Nanobody substitutions against a calponin-homology domain

The target is a chordate calponin-homology (CH) domain-containing protein, possibly just one domain of it: RKMFTAMDNSSNKSTGGKKVGRSPTFVVPNANNVKQMLLKWCQAKTRGYDHVDINNFSGSWASGMAFCALVHNFFPEAYDYSTLDPKARAKNFTLAFDAAERLGEIPPLLDPEDMIRMAEPDWKCVYTYIMEFYKRI

The starting binder is a nanobody (VHH), numbered sequentially along its chain: DVQLVESGGGVVQPGGSLRLSCVASGYTSDILTIGWYRQAPGKEREKVAHIIFFVLIFYADSAKGRFTISRDESKNTVYLQMNSLRPEDTAAYYCRARDLLTDPDYWGQGTLVTVSS

Here is the predicted structure of the unmutated complex.
Amino acid sequence: RKMFTAMDNSSNKSTGGKKVGRSPTFVVPNANNVKQMLLKWCQAKTRGYDHVDINNFSGSWASGMAFCALVHNFFPEAYDYSTLDPKARAKNFTLAFDAAERLGEIPPLLDPEDMIRMAEPDWKCVYTYIMEFYKRI
Amino acid sequence: DVQLVESGGGVVQPGGSLRLSCVASGYTSDILTIGWYRQAPGKEREKVAHIIFFVLIFYADSAKGRFTISRDESKNTVYLQMNSLRPEDTAAYYCRARDLLTDPDYWGQGTLVTVSS
């Protein structure tokens, strides 16, 4: 099985083929492609984990289970995923962020108290955290 | 399985330049990130430069302004152009790649860079 995106990147001329200006720097049209690729990566790394249905950087992360699953995929001895309760949001956020910091040196950019204060997390904050997670592991 | 083969290492004097190459083959899904790490004797392996999602380029502070990461248009070769080399750049340089489906990431066997007078 092969997913080749080079032609899609060139057909994504809003971003692809490096046509977003002549410089190699990131430009606005590529922002959606980057978000989509990071999202696909999160989906791939949490495949098979219960209580996880990642399709955005906001509501999909509200229970904390997606963070727990992602961290567990890379650090399976951090905790027993099967014992986690999707309703225990604050505990889930704390567990995942602490394990990521301790085991992966991933900065704790998100505060569990802030995360539970809203029904859905701010997508920009989640995206920023997940991008740091991606870069560091 | 993805295979990464580095080349271009060698011995150079301080202030000199080298261009490292990493050729990727055998991949069956998209390569999401490819880049360079280095490990000096007795030290931990550290990031040098990465291309993320084909467009985002990041450099370690020690590399900024001196090193340039690039890839050819075929997307199977990544280069690290190293200028103004210093003795502290002496290390084994490793190519690392991440694809969509596979854990863990792939590593090359490394290429040695020695900067000495």
């Amino acid at each position: 099985r092969k997913m080749f995106t080079a032609m899609d990147n060139s057909s994504n001329k809003s971003t692809g083929g490096k046509k977003v200006g002549r410089s190699p720097t990131f430009v606005v049209p590529n922002a959606n492609n980057v978000k989509q690729m990071l999202l696909k990566w999160c989906q791939a790394k949490t495949r098979g984990y219960d209580h996880v249905d990642i399709n955005n950087f906001s509501g999909s992360w509200a229970s904390g289970m997606a963070f727990c699953a992602l961290v567990h995929n890379f650090f399976p001895e951090a905790y027993d995923y099967s014992t986690l309760d999707p309703k225990a949001r604050a505990k889930n956020f704390t567990l995942a962020f602490d394990a990521a910091e301790r085991l992966g040196e991933i900065p704790p950019l998100l505060d569990p108290e802030d995360m539970i204060r809203m029904a859905e997390p701010d997508w920009k904050c989640v995206y920023t955290y997940i991008m740091e997670f991606y870069k560091r592991i | 399985d993805v295979q990464l083969v580095e080349s271009g290492g060698g011995v150079v004097q301080p202030g000199g330049s080298l261009r490292l190459s990493c050729v990727a083959s055998g991949y069956t899904s998209d390569i999401l990130t490819i880049g360079w790490y280095r490990q000096a004797p007795g030290k931990e392996r550290e990031k040098v430069a990465h291309i993320i999602f084909f467009v985002l380029i990041f450099y370690a502070d020690s590399a900024k302004g001196r090193f340039t990461i690039s890839r050819d248009e075929s997307k199977n070769t990544v280069y690290l152009q190293m200028n103004s080399l210093r003795p502290e750049d002496t290390a084994a340089y490793y190519c690392r790649a991440r694809d969509l489906l596979t854990d863990p990431d792939y590593w090359g066997q490394g290429t040695l860079v020695t900067v000495s007078s």

The site is a largely hydrophobic helical face, including target Val34, Met37, Trp41, Met131 and Tyr134, flanked by target Lys45 and Lys135. The nanobody starts with CDR2 over the hydrophobic residues, CDR1 beside target Trp41 and Tyr134, and CDR3 reaching from target Lys45 to the C-terminus.

All structures and outcomes here come from prediction, and none has been measured. Each design is compared with the parent sequence, the best one up to that point.

Design 1. T28W, in CDR1, has no clear predicted effect. Thr28 has no lasting target contact, whereas tryptophan rests against target Met3. The pose shifts, however, and binder Leu100 leaves target Ala44 while binder Asp103 loses its hydrogen bond to target Asn73. Gain and losses may cancel, and the parent sequence stays.

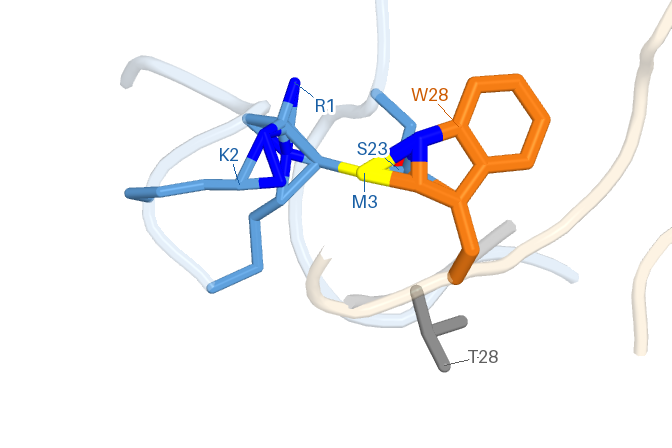
T28W near target Met3 and Ser23, with the old binder overlaid on the new pose, the old side chain gray, the new one orange and target residues blue. Throughout, dashed lines are the polar contacts of just the one model drawn; the description keeps to bonds found in a majority of the models.

Design 2. R98H, in CDR3, is computed to be strongly unfavorable. Arg98 lies against target Tyr134 and Ile137 and hydrogen-bonds to their backbones. With histidine, no reliable binding pose emerges. The shorter, mostly neutral side chain probably cannot replace arginine's reach and hydrogen-bond donors.

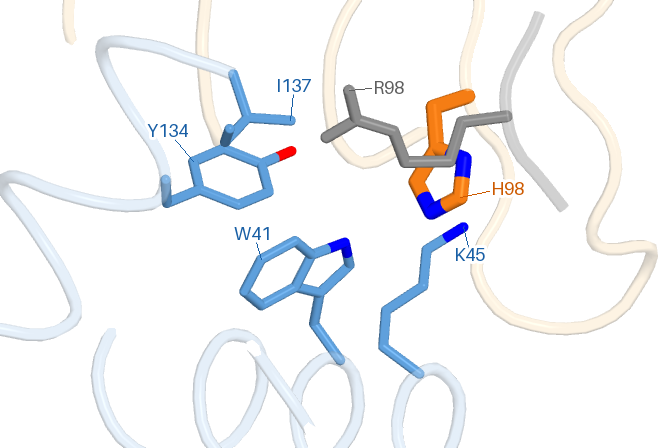
R98H with target Trp41, Lys45, Tyr134 and Ile137.

Design 3. For L56F, in CDR2, the predicted effect is negative. Leu56 contacts target Val34, but phenylalanine finds no consistent partner, and in the shifted pose binder Phe58 comes away from target Lys135. The ring seems hard to accommodate among these particular binder neighbors.

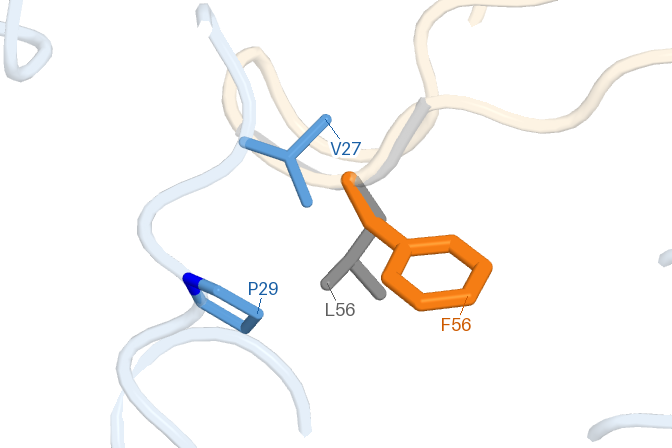
L56F near target Val27 and Pro29, with the old binder overlaid on the new pose.

Design 4. Y27V and T33N in CDR1, with L56R in CDR2, have a large negative predicted effect. Tyr27 has no stable target contact, Thr33 touches and hydrogen-bonds to target Tyr134, and Leu56 meets target Val34. The variant cannot be placed with confidence. Disturbing the hydrogen bond or putting a charge beside valine could each be responsible.

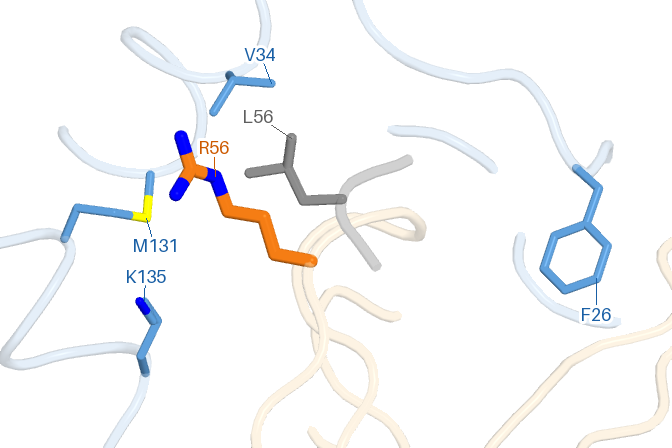
L56R with target Phe26, Val34, Met131 and Lys135.

Design 5. F54Y, V55E and F58E, all in CDR2, are computed to be favorable and give the new parent sequence. As the pose shifts, Tyr54 reaches target Met37, where Phe54 had no regular contact. Val55 only grazed target Val34, while Glu55 lies along target Pro29, Asn30 and Val34 and hydrogen-bonds to target Asn33. Glu58 keeps the contact Phe58 made with target Lys135 and adds a salt bridge. Polar groups plausibly suit this rim of the site, though the credit cannot be divided.

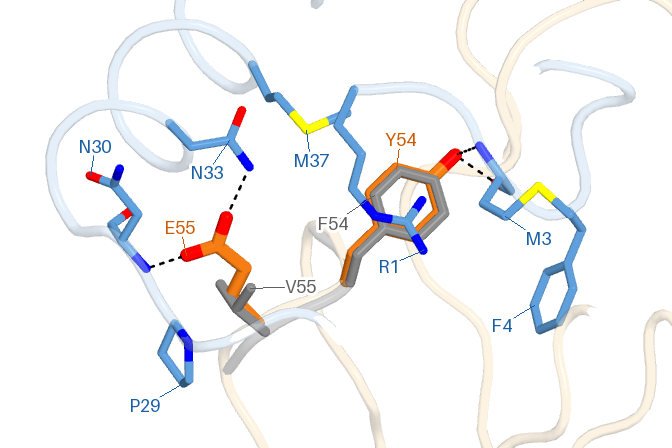
V55E and F54Y near target Pro29, Asn30, Asn33 and Met37, with the old binder overlaid on the new pose.

Design 6. L32Y in CDR1, with R98L and L101I in CDR3, is computed to be very unfavorable. In the parent sequence, Leu32 leans on target Trp41, Arg98 bonds to the backbone of target Tyr134 and Ile137, and Leu101 brushes target Lys45 and Arg47. The variant has no dependable pose. Leucine cannot make arginine's side-chain hydrogen bonds, a likely cause given design 2, although the other substitutions may contribute.

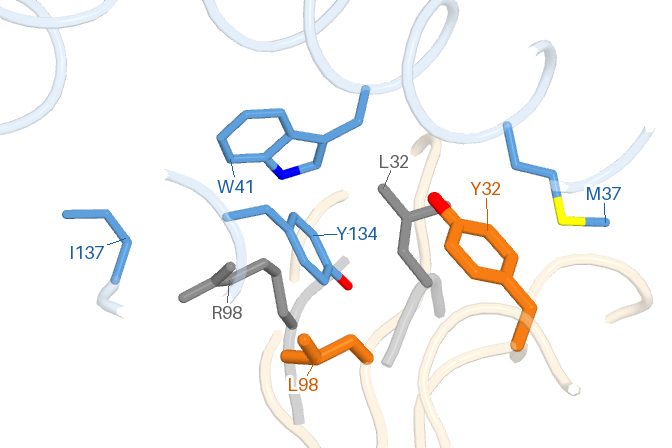
R98L and L32Y with target Met37, Trp41, Tyr134 and Ile137.

Design 7. The predicted effect of L32G, in CDR1, is positive, and it is carried forward. Leucine's contact with target Trp41 gives way to a hydrogen bond from the glycine backbone to target Tyr134. In the adjusted pose, binder Asp30 and Leu100 reach target Met37, and binder Leu101 reaches target Lys40. Binder Thr33 stops packing against target Tyr134, and binder Leu100 leaves target Trp41. Removing the side chain may let the loops settle more comfortably against the helices.

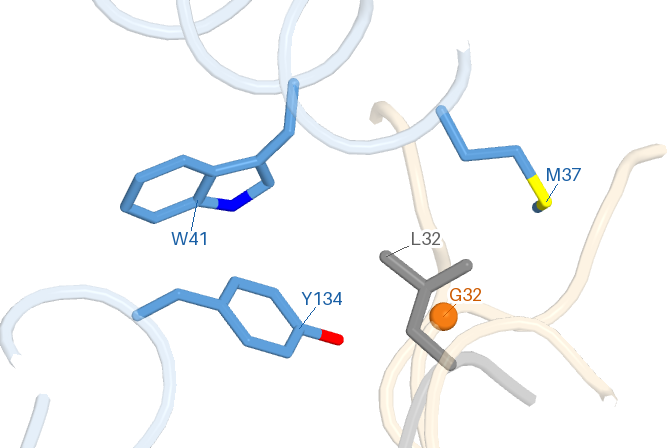
L32G with target Met37, Trp41 and Tyr134.

Design 8. L56F in CDR2, with P104V and D105N in CDR3, is computed to be favorable, and all three enter the parent sequence. Phe56 covers target Val34 and Met131, as Leu56 does by this stage. Positions 104 and 105 make no sustained target contact before or after. With the pose shifted, binder Tyr54 gains target Phe4, the backbone of binder Leu101 bonds to target Lys45, and binder Asp103 bonds to target Trp41, while binder Leu100 loses target Lys40. The CDR3 substitutions may act indirectly through loop shape. The contrast with design 3 could mean that Phe56 depends on its surroundings, or that the other substitutions supply the gain.

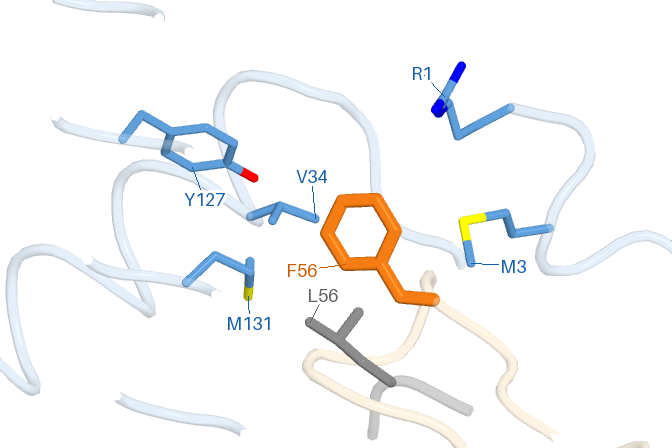
L56F with target Val34, Tyr127 and Met131.

Design 9. G32S, F53W and R98Y, one in each CDR, have a strongly negative predicted effect. Gly32 now only skims target Tyr134, while Arg98 still touches that residue and bonds to its backbone. Phe53 nestles among target Val34, Met37, Leu38, Met131 and Tyr134. No convincing pose is found for the variant. Tryptophan may overfill this hydrophobic patch, but losing Arg98 could be enough alone.

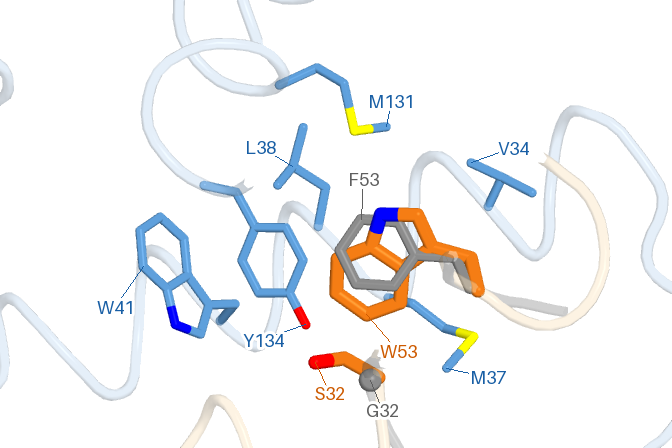
F53W and G32S near target Met37, Leu38, Trp41 and Tyr134, with the variant overlaid on the earlier design's pose.

Design 10. T33F, in CDR1, is computed to be highly unfavorable. Threonine hydrogen-bonds to target Tyr134, whereas phenylalanine hardly meets it. The pose moves, bringing binder Ile52 to target Met131 but separating binder Glu55 from target Val34 and framework Arg71 from target Phe4. This single substitution suggests that threonine's small size and hydroxyl matter here.

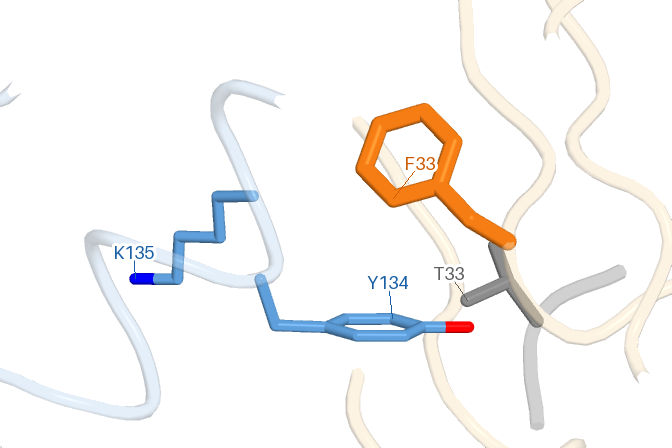
T33F with target Tyr134 and Lys135.

Design 11. For Y27D in CDR1, with F53W and F56G in CDR2, the predicted effect is large and negative. Tyr27 has no persistent target contact, but Phe53 fills the hydrophobic patch and Phe56 covers target Val34 and Met131 beside it. The variant's placement is too uncertain to read contacts from. Enlarging one ring while deleting the other could spoil the fit, though Asp27 cannot be ruled out.

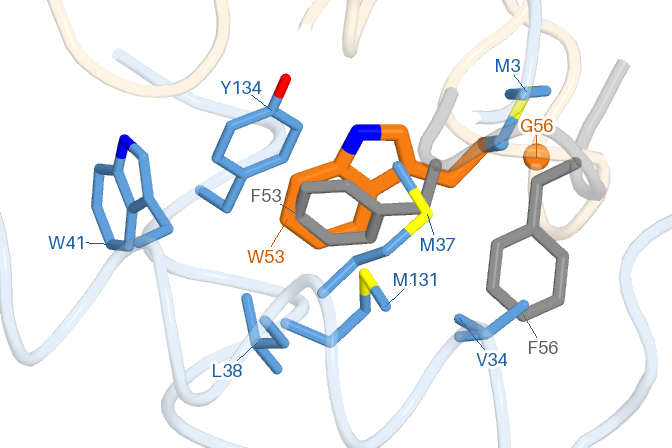
F53W and F56G with target Val34, Met37, Leu38, Met131 and Tyr134.

Design 12. Y54P, in CDR2, is computed to be sharply unfavorable. Tyrosine spans target Phe4, Pro29 and Met37, while proline, in a shifted pose, meets target Val27, Val28 and Val34. These new contacts apparently do not make up for the lost ring, and proline may also constrain the loop backbone.

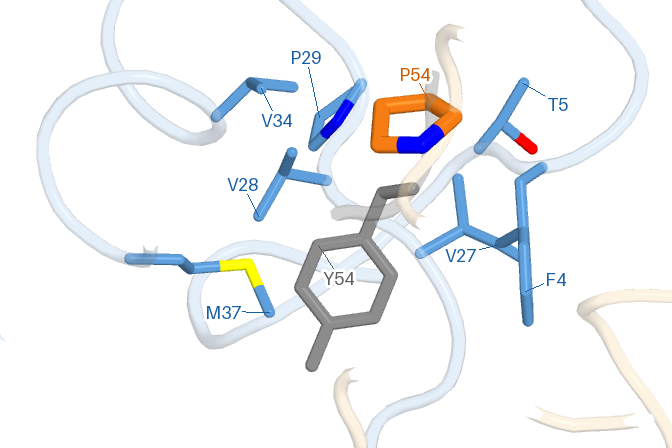
Y54P with target Phe4, Val27, Val28, Pro29, Val34 and Met37.

Design 13. Y54F and F56L in CDR2, with L100M in CDR3, have a negative predicted effect. The binder adopts a different pose, in which Phe54 keeps target Met37 but lacks tyrosine's contacts with target Phe4 and Pro29. Leu56 still meets target Val34 and Met131, and Met100, like leucine, meets target Met37. The visible loss is at position 54, but no substitution is tested separately.

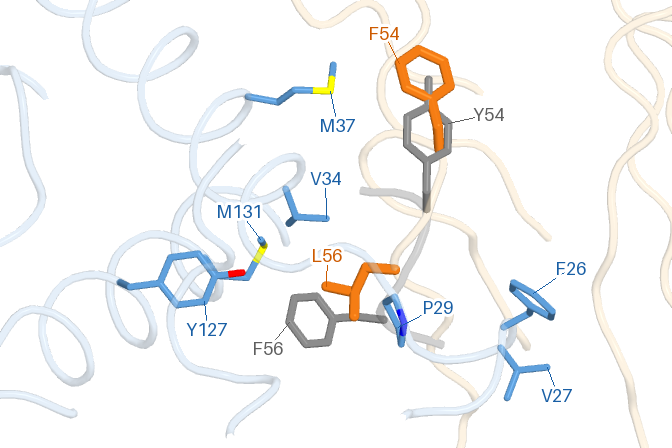
Y54F and F56L with target Pro29, Val34, Met37 and Met131.

Design 14. I31K and G32N in CDR1, with Y54F in CDR2, are computed to be markedly unfavorable. Ile31 and Gly32 only lightly touch target Met37 and Tyr134, respectively, while Tyr54 spans target Phe4, Pro29 and Met37. The variant yields no trustworthy pose. A charge near methionine, renewed bulk at position 32 and the missing hydroxyl are all possible causes.

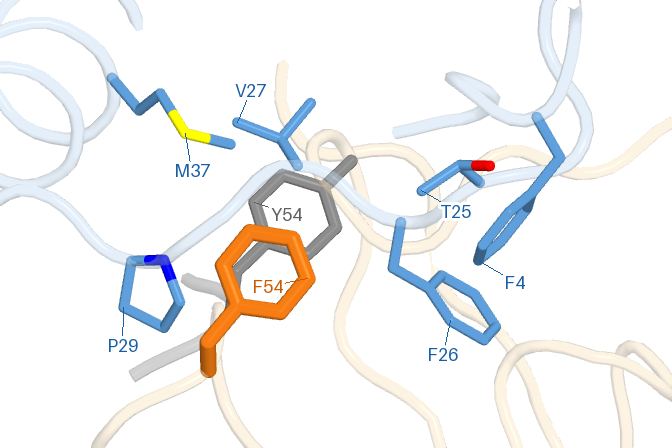
Y54F with target Phe4, Phe26, Pro29 and Met37.

Design 15. With Y54F and I57P in CDR2 and L100F in CDR3, the predicted effect is strongly negative. Phe54 keeps target Pro29 but trades target Phe4 and Met37 for target Phe26. Neither residue at position 57 holds a target contact. Phe100 extends beyond leucine's partner, target Met37, to target Lys40 and Trp41. The shifted pose brings binder Thr28, Glu73 and Asn76 to target Pro24, Val28 and Thr25, respectively, while binder Arg71 leaves target Phe4. The contacts alone do not explain so large a decline, and Pro57 may distort CDR2.

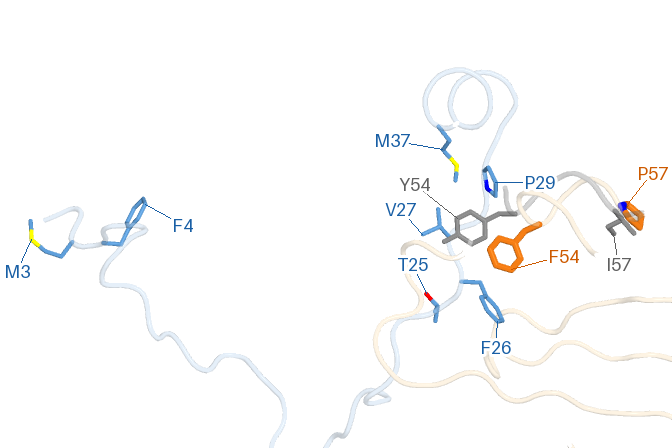
Y54F and I57P with target Phe4, Phe26, Pro29 and Met37.

The best overall is design 8, carrying L32G, F54Y, V55E, L56F, F58E, P104V and D105N. Its interface is confidently modelled, and it is computed to be far more favorable than the start: DVQLVESGGGVVQPGGSLRLSCVASGYTSDIGTIGWYRQAPGKEREKVAHIIFYEFIEYADSAKGRFTISRDESKNTVYLQMNSLRPEDTAAYYCRARDLLTDVNYWGQGTLVTVSS

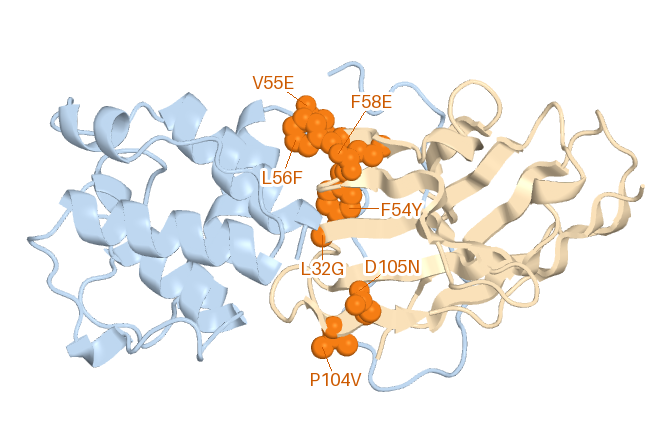
The whole final complex, with the target pale blue, the binder pale orange and side chains that differ from the start as orange spheres.

The predictions favor a hydrophobic CDR2 center with polar partners around it. Binder Phe53 occupies the patch formed by target Val34, Met37, Leu38, Met131 and Tyr134, supported by binder Ile52, a hydrophobic residue at 56 and Leu100 from CDR3. Around target Tyr134, they favor the hydrogen bonds of binder Thr33 and Arg98, and glycine over leucine at binder position 32. Tyrosine at binder position 54 links target Phe4, Pro29 and Met37. At the rim, binder Glu58 and Asp103 pair with target Lys135 and Lys45, and binder Glu55 lies by target Pro29, although none of these three is tested alone.

The clearest substitutions to avoid are R98H, T33F and Y54P. Tryptophan at 53, phenylalanine in place of Tyr54, and new side chains on Gly32 also fare poorly in the predictions, but appear only in combinations. Added contacts are not enough to make a design favorable, particularly when the pose shifts and established ones are lost.